Biochemist: The target is a PqqD family protein from Arenicella. What is its binding site like?

Structural biologist: It is largely helical, with strands and loops alongside, and mixes hydrophobic side chains with polar and acidic ones.

Biochemist: The target sequence is: MDTSKRYQQAPDCLLEDMDGDLLLYNPATATTLQLNGPSAIIWQLLNEQHSVAEIIAALQEAYPDQAAQIETDVLQAVSDFVAQSVIEVVPPEAVTSG

The starting binder is a 119-residue nanobody: QVKLEESGGGLVQAGRSLRLSCAASEHTSSFSIMGWFRQAPGKERESVAVILSTGSDTSYADSVKGRFTISRDNAKKTLYLQMNSLKPEDTAVYYCAAFYYDRTRSVSWGQGTQVTVSS

Computed backbone of the complex, before any changes:
């Protein structure tokens, strides 16, 4: 996976709490995904402001004793979220002027 | 388990401002990801804003961008939400949330603070 890419949450997706369960709902596809702690964190960070590499680095800084697992988690989560249409890649021209 | 306590809610006129605070009372400051959610009557609890422990990485719901600002002070173990240009549609119970990078732990929620915006 090219970790220099940035993703954003697909339009109208909602992260909701229902009795302690975190549910990600995409009304366009009628998809509901149950998220655990790590995947909910990762999805919230995929808001076009950060590349995948930056998200990995930020989480590794916060949780250094899980650094290897974090890289695996983020790569897997991004792949799963793309497959479920809850995130979209951000075009480089629109956001990568730096 | 961290305990979260919101304060600063109340009744406020549309167009005015309000600042919410969330004090974390246990296992604080090391929490890397915190946020604010809100629940209007008859709706699900929805994300409003999220902030990383570094304080520089934030995310906002589209409905509050440009009006609300999330911030945190790790030394004081406190999360803030500055709410400007309030609208009646912002009326909700506002909850502080602490996320943990741990598959076995649920999100920690505060008890909520009511914000009511009158026209």
């Amino acid at each position: 996976m090219d970790t220099s890419k940035r993703y954003q949450q697909a339009p109208d997706c909602l992260l909701e709490d229902m009795d302690g369960d975190l549910l990600l709902y995409n009304p366009a596809t009628a998809t509901t995904l149950q998220l655990n702690g790590p995947s909910a964190i990762i999805w919230q960070l995929l808001n076009e402001q950060h590349s995948v590499a930056e998200i990995i680095a930020a989480l590794q800084e916060a949780y250094p004793d899980q650094a290897a697992q974090i890289e695996t988690d983020v790569l897997q989560a991004v792949s799963d979220f793309v497959a479920q249409s809850v995130i979209e890649v951000v075009p480089p021209e629109a956001v990568t002027s730096g | 388990q961290v305990k979260l306590e919101e304060s600063g809610g109340g009744l406020v006129q549309a167009g005015r401002s309000l600042r919410l605070s969330c004090a974390a009372s246990e296992h604080t400051s090391s929490f890397s990801i915190m946020g604010w959610f809100r629940q209007a009557p008859g709706k699900e609890r929805e994300s409003v804003a999220v902030i990383l422990s570094t304080g520089s990485d934030t995310s906002y719901a589209d409905s509050v961008k440009g009006r609300f600002t999330i911030s945190r002070d790790n030394a004081k173990k406190t999360l803030y939400l500055q709410m400007n240009s309030l609208k009646p549609e912002d009326t909700a119970v506002y909850y502080c949330a602490a996320f943990y990078y741990d598959r076995t732990r649920s999100v920690s929620w505060g008890q909520g603070t009511q914000v009511t915006v009158s026209s």

How does it sit there?

Structural biologist: All structures and outcomes here are computed predictions, with no measurements behind them. Numbering runs sequentially along each chain, not by an antibody scheme. In the binder, Ile33 of CDR1 meets target Ile41 and Leu45, Leu52 of CDR2 meets target Leu45 and Ala58, and Phe99 and Tyr101 of CDR3 both touch target Ile41. This is our initial working design, and each variant is compared with the working design it is made from.

Biochemist: What happens with S53V and Y101H?

Structural biologist: Predicted affinity is far lower. Binder Ser53 only grazes target Ala62, but Tyr101 nestles among target Pro38, Ile41, Tyr63 and Ile70 and hydrogen-bonds to Asp73. A smaller, more polar histidine may fill that pocket poorly, though the variant has no reliable pose and either mutation could contribute.

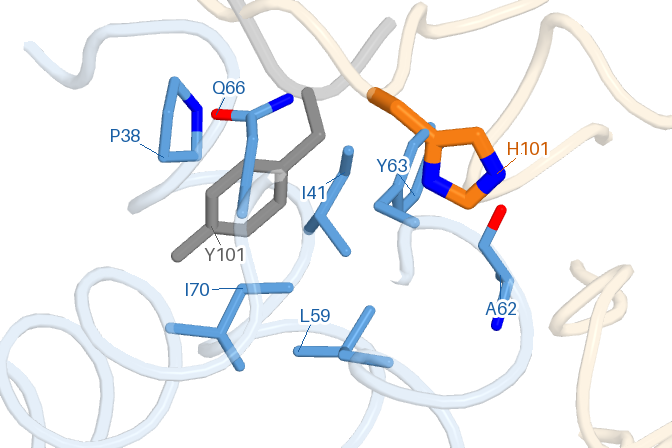
Y101H overlaid on the earlier pose, with the old side chain gray, the new one orange, and target residues including Pro38, Ile41 and Tyr63 blue. The close-ups each come from a single predicted structure, whose polar contacts are dashed; the text follows the consensus of the predictions, so the two can differ.

Biochemist: And S59Y with Y101V?

Structural biologist: The pair is predicted to destabilize the complex greatly, leaving no dependable pose. Binder Ser59 originally hydrogen-bonds to target Asn47, where tyrosine might be too bulky, while valine at 101 lacks both the ring and the hydroxyl that engage the pocket. Their effects cannot be separated.

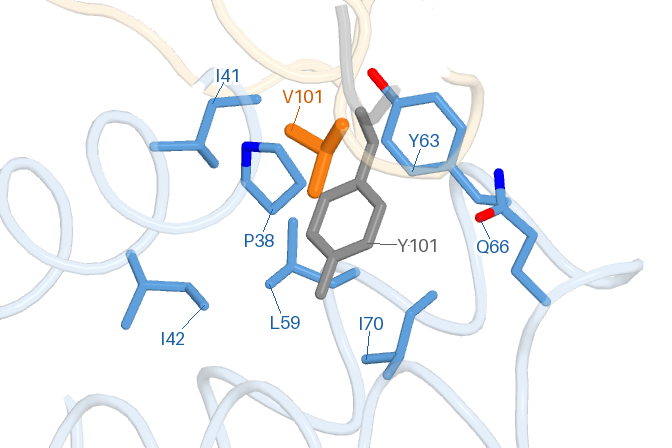
Y101V overlaid on the earlier pose, near target Pro38, Ile41 and Ile70.

Biochemist: What about S53D with Y100R?

Structural biologist: They are expected to reduce affinity sharply. Binder Tyr100 only brushes target Gly37, Pro38 and Ile41, and Ser53 is similarly peripheral, so contacts explain little. No convincing pose emerges; perhaps the new charges suit these nonpolar surroundings badly.

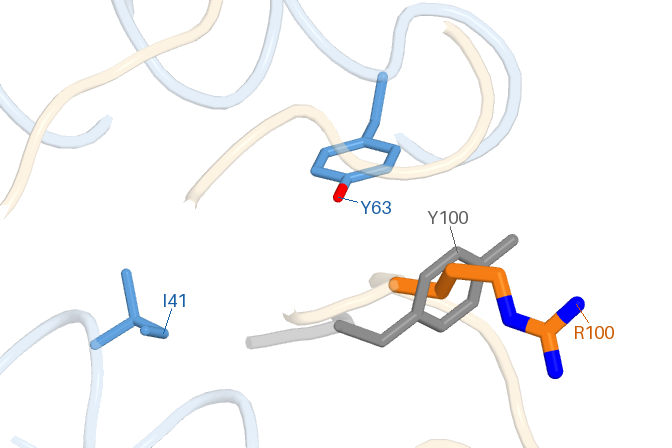
Y100R beside target Ile41 and Tyr63.

Biochemist: How does R103Y fare?

Structural biologist: It is predicted to be about neutral. Either side chain at binder position 103 rests on target Pro38. Tyrosine adds a hydrogen bond to target Asp73, but an extra bond need not bring a net gain, and we keep arginine.

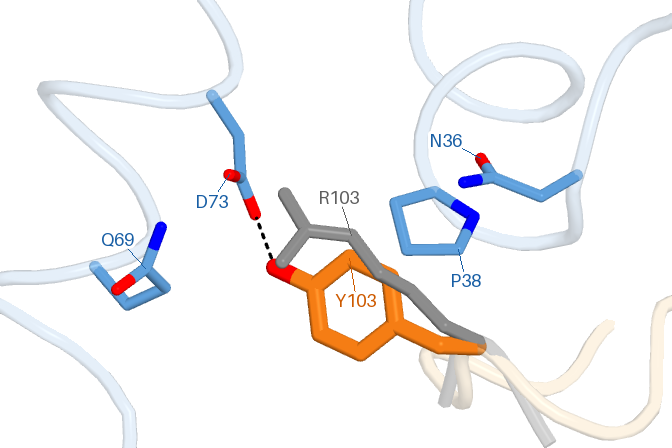
R103Y near target Asn36, Pro38 and Asp73.

Biochemist: And F99D?

Structural biologist: That is predicted to be strongly deleterious. Binder Phe99 lies against target Leu22, Ala40, Ile41 and Gln44. Aspartate yields no trustworthy pose, plausibly because burying a charge on this mostly hydrophobic patch is costly.

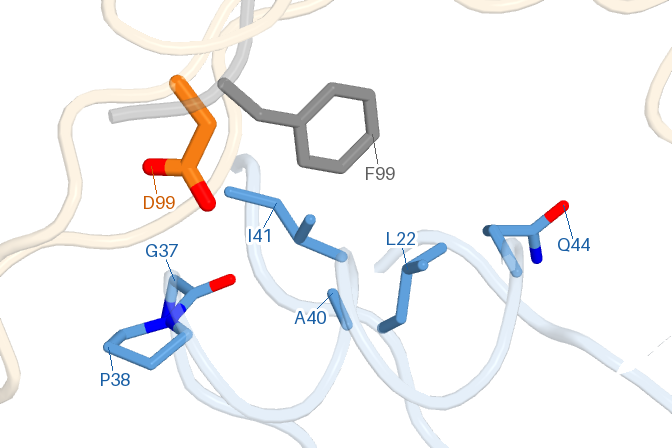
F99D facing target Leu22, Ala40 and Ile41.

Biochemist: What about the opposite charge, F99R?

Structural biologist: Predicted affinity is again far lower, and the binder cannot be placed reliably. Since both charges fare badly, the patch under binder Phe99 probably prefers a nonpolar partner.

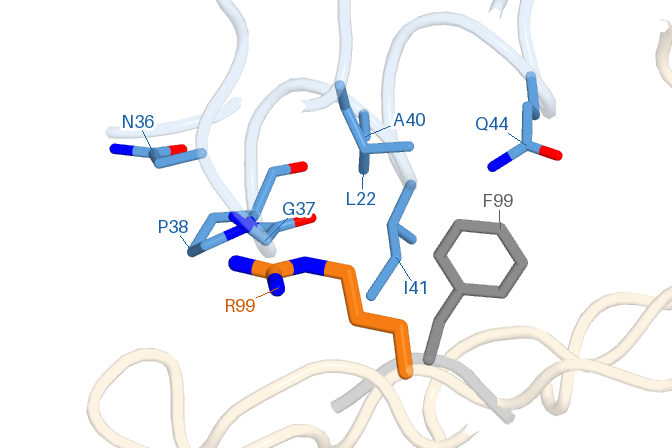
F99R overlaid on the earlier pose, near target Leu22, Ile41 and Gln44.

Biochemist: What do S32A, F99W and D102G do together?

Structural biologist: The variant is far inferior by the score, with an uncertain pose. Beforehand, binder Ser32 contacts target Tyr63, and Asp102 skims target Gly37 and Pro38. Tryptophan may be too large at 99, or glycine may loosen CDR3; neither is isolated here.

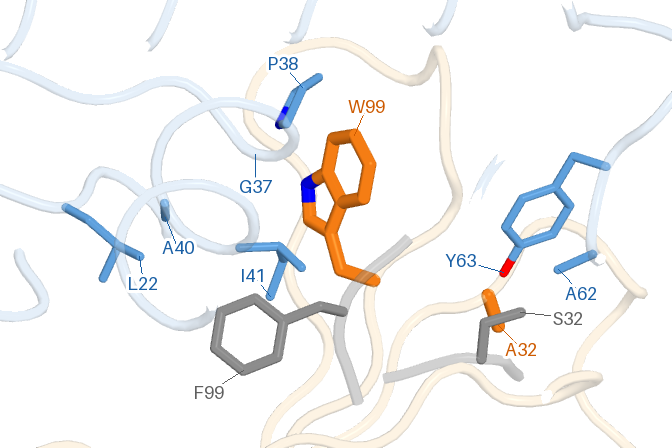
F99W and S32A with target Leu22, Ile41 and Tyr63.

Biochemist: And Y100L alone?

Structural biologist: It is expected to reduce affinity greatly, and no credible pose remains. The faint target contacts of binder Tyr100 do not explain that. Its ring may instead support the shape of CDR3.

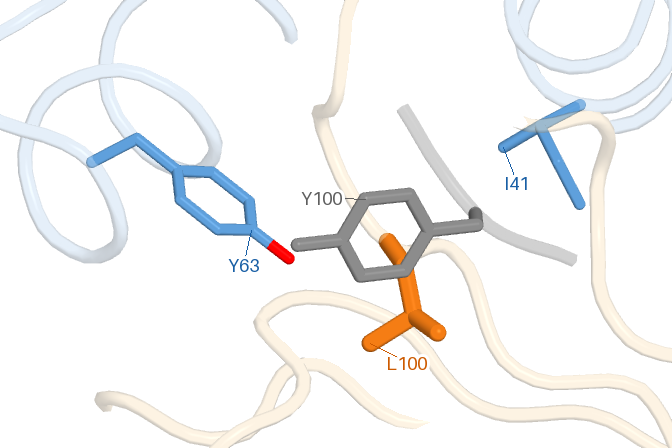
Y100L beside target Ile41 and Tyr63.

Biochemist: What about I33V with S53P?

Structural biologist: Predicted affinity is higher, and both enter the working design. Binder Val33 keeps target Ile41, gives up Leu45, and gains packing and a backbone hydrogen bond with Tyr63. Binder Pro53 sits against target Ala62, which serine only grazes, and binder Ser47 gains a hydrogen bond to target Gln44. Proline may steady CDR2, but the credit belongs to the pair.

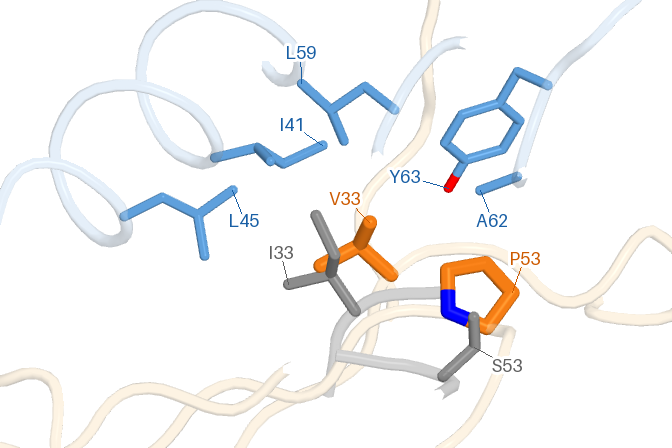
I33V and S53P with target Ile41, Ala62 and Tyr63.

Biochemist: How about F31G, F99L and S106P?

Structural biologist: Together they are predicted to stabilize the complex, and all are carried forward. Binder Gly31 makes a backbone hydrogen bond to target Tyr63, while Val33 loses its contacts with that residue. Leu99 covers target Ala40 and Ile41 as phenylalanine does, so a ring seems unnecessary there. Pro106 settles against target Gly20, which serine merely brushes. Elsewhere, binder Glu44, Thr54 and Asp57 gain contacts with target Leu14, Glu61 and Ala58, respectively.

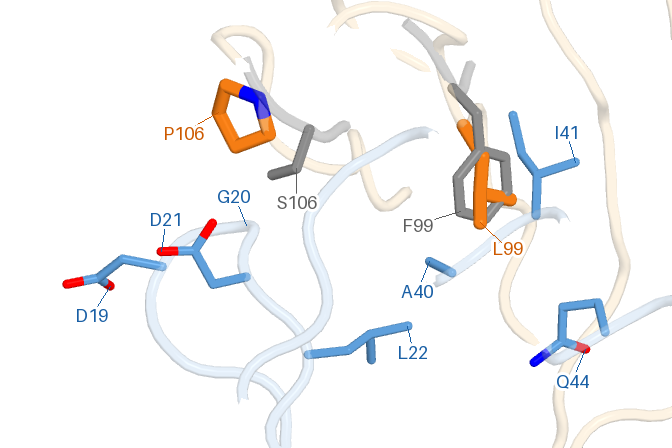
F99L and S106P with target Gly20, Ala40 and Ile41.

Biochemist: What follows from P53L, Y100W and P106L?

Structural biologist: Predicted affinity is lower. Binder position 53 loses its hold on target Ala62 and Tyr63, Leu106 hardly reaches target Gly20, and Trp100 stays peripheral. New framework backbone bonds to target Leu15 and Asp17 apparently do not compensate.

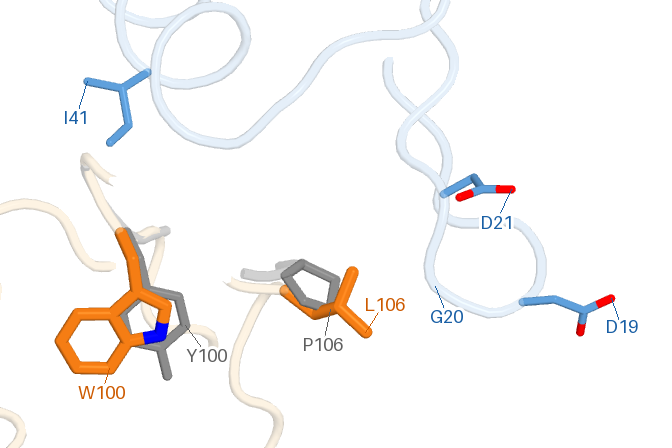
Y100W and P106L with target Gly20 and Ile41.

Biochemist: And V33P?

Structural biologist: It is predicted to be deleterious. Binder Pro33 still touches target Ile41, but binder Pro53 and Thr54 lose target Tyr63 and Ala62, respectively. Proline's constrained backbone may shift how the neighbouring loop sits.

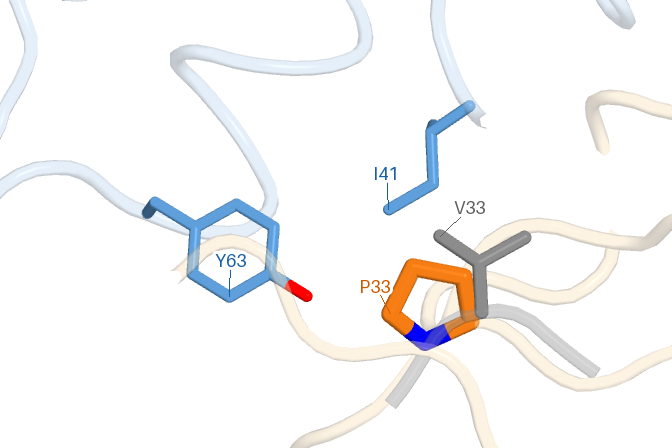
V33P beside target Ile41 and Tyr63.

Biochemist: What does L99G do?

Structural biologist: It is expected to reduce affinity. Without a side chain, binder position 99 loses target Ala40 and Ile41. Although binder Tyr101 gains a backbone hydrogen bond to target Gln66, covering the hydrophobic patch seems to matter more.

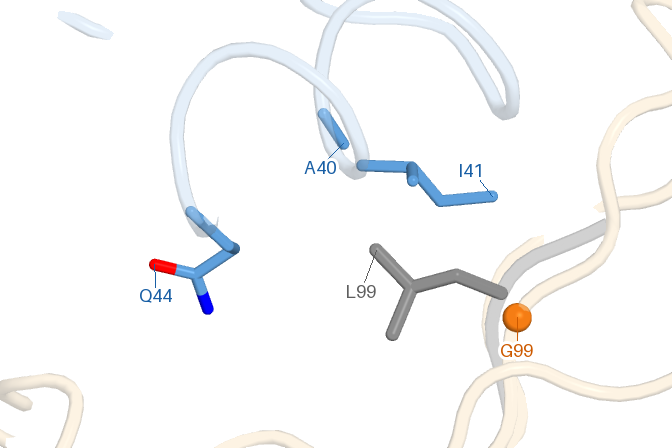
L99G facing target Ala40, Ile41 and Gln44.

Biochemist: And Y101F, D102G and V107H?

Structural biologist: That variant is inferior by the score. Binder Phe101 still fills the pocket but lacks the hydroxyl that bonds to target Asp73. His107 keeps target Leu22 but loses valine's packing and backbone bond with target Gly20, while Gly102 remains marginal. Either loss could matter, despite new salt bridges from binder Arg45 and Arg103 to target Asp17 and Asp73.

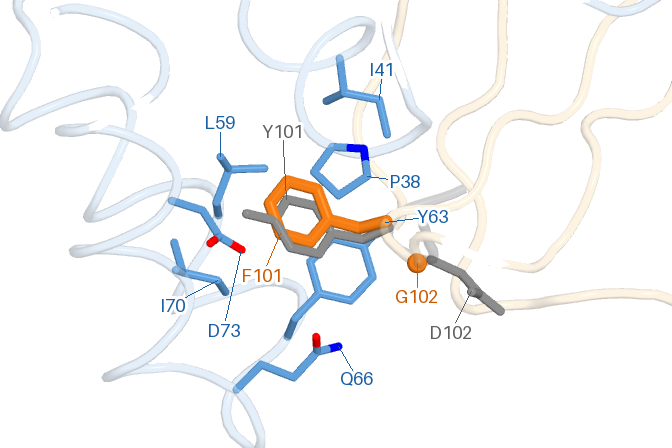
Y101F and D102G with target Pro38, Tyr63 and Asp73.

Biochemist: What about V33A, P53S and L99F?

Structural biologist: They are predicted to destabilize the complex. Binder Ala33 gains a backbone bond to target Tyr63 as Gly31 loses its own. Ser53 gives up proline's packing on target Ala62 and Tyr63, and Phe99 adds target Leu22 while Tyr101 loses target Ile41. The lost packing may outweigh the gains.

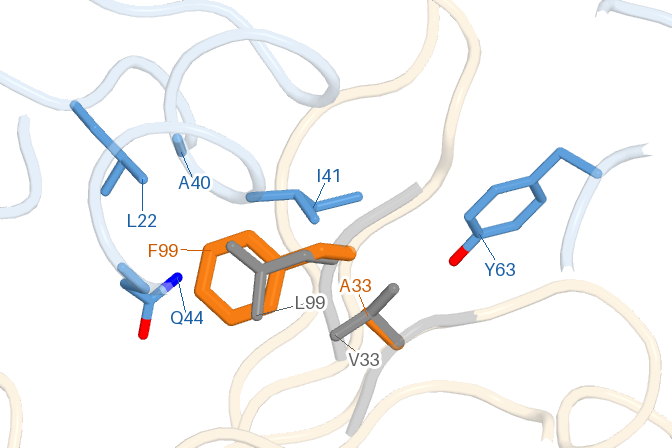
L99F and V33A with target Leu22, Ile41 and Tyr63.

Biochemist: How do Y100P, Y101H and P106L fare?

Structural biologist: Predicted affinity is far lower, with no reliable pose to inspect. The binder replaces Tyr101 in the pocket, Pro106 against target Gly20, and the Tyr100 ring that may support the loop. Any of these could contribute.

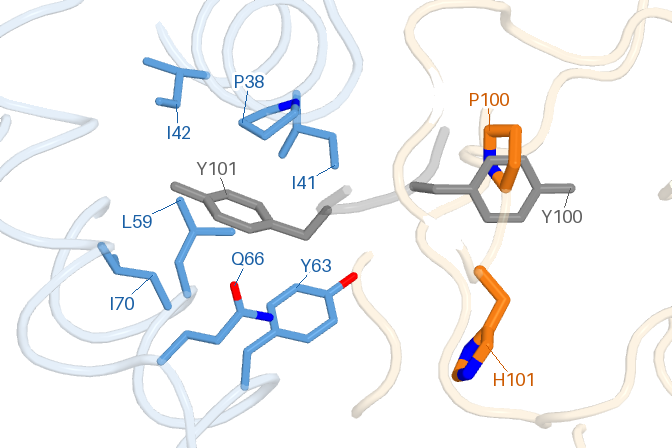
Y101H and Y100P overlaid on the earlier pose, near target Pro38, Ile41 and Tyr63.

Biochemist: And D57I?

Structural biologist: It is expected to enhance affinity, and it joins the working design. Binder Asp57 touches target Ala58 but lies near the like-charged Glu61. Isoleucine keeps that Ala58 contact and adds target His50. Less repulsion and more packing probably both help, although binder Tyr60 loses a backbone bond to target Gln49.

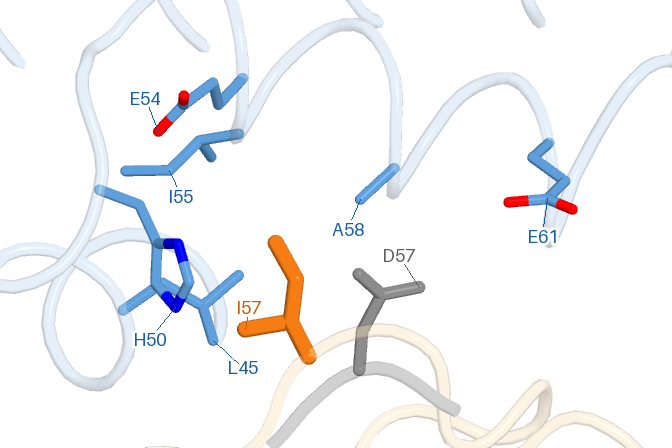
D57I among target His50, Ala58 and Glu61.

Biochemist: What does S32I do?

Structural biologist: It is predicted to be deleterious. Either residue at binder position 32 only grazes target Tyr63, so the local contact offers no explanation. Contacts shift elsewhere, with binder Val33 gaining target Tyr63 and Pro53 losing it, which suggests an indirect effect.

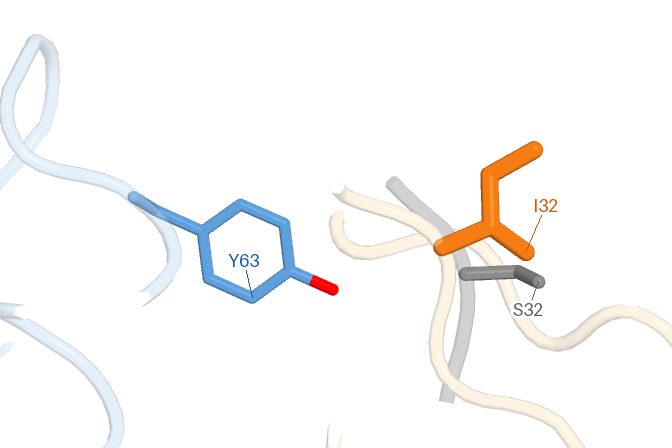
S32I beside target Tyr63.

Biochemist: And I57K?

Structural biologist: Predicted affinity is much lower. Binder Lys57 retains target Ala58 but loses His50, and binder Thr54 loses target Glu61 and Ala62, though binder Thr58 and Ser59 gain contacts. Since isoleucine outperforms both aspartate and lysine, this position seems to favor hydrophobic packing over either charge.

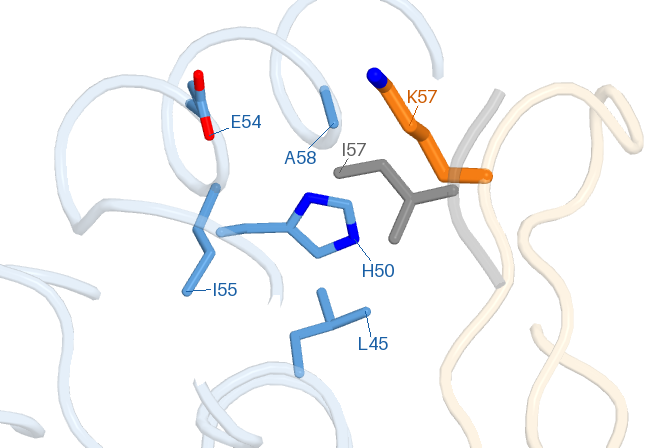
I57K among target His50, Glu54 and Ala58.

Biochemist: Which design is best overall?

Structural biologist: The one carrying F31G, I33V, S53P, D57I, F99L and S106P. It is far superior to the start by the score, and its interface is predicted with confidence. Its sequence is: QVKLEESGGGLVQAGRSLRLSCAASEHTSSGSVMGWFRQAPGKERESVAVILPTGSITSYADSVKGRFTISRDNAKKTLYLQMNSLKPEDTAVYYCAALYYDRTRPVSWGQGTQVTVSS

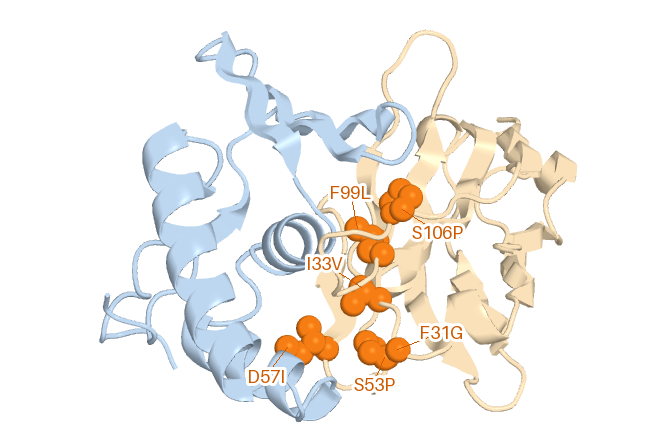
The final complex, with the target pale blue, the binder pale orange, and side chains that differ from the start as orange spheres.

Biochemist: So what does this target want from a binder?

Structural biologist: The predictions favor a hydrophobic centre around target Ile41. Binder position 101 suits tyrosine, whose ring fills the pocket while its hydroxyl reaches target Asp73. Position 99 suits a nonpolar side chain such as leucine, and 57 suits isoleucine against target His50 and Ala58. Binder Gly31, Val33, Pro53 and Pro106 are favored too, though their gains come in combinations.

Around that centre, the modelled binder makes salt bridges from Lys65 to target Glu48 and from Arg103 to target Asp73, and hydrogen bonds from Ser59 to target Asn47 and from the Val107 backbone to target Gly20.

The predictions argue against charge at binder positions 57 and 99, glycine at 99, proline at 33 and isoleucine at 32. They also favor keeping Tyr100, even though it scarcely meets the target.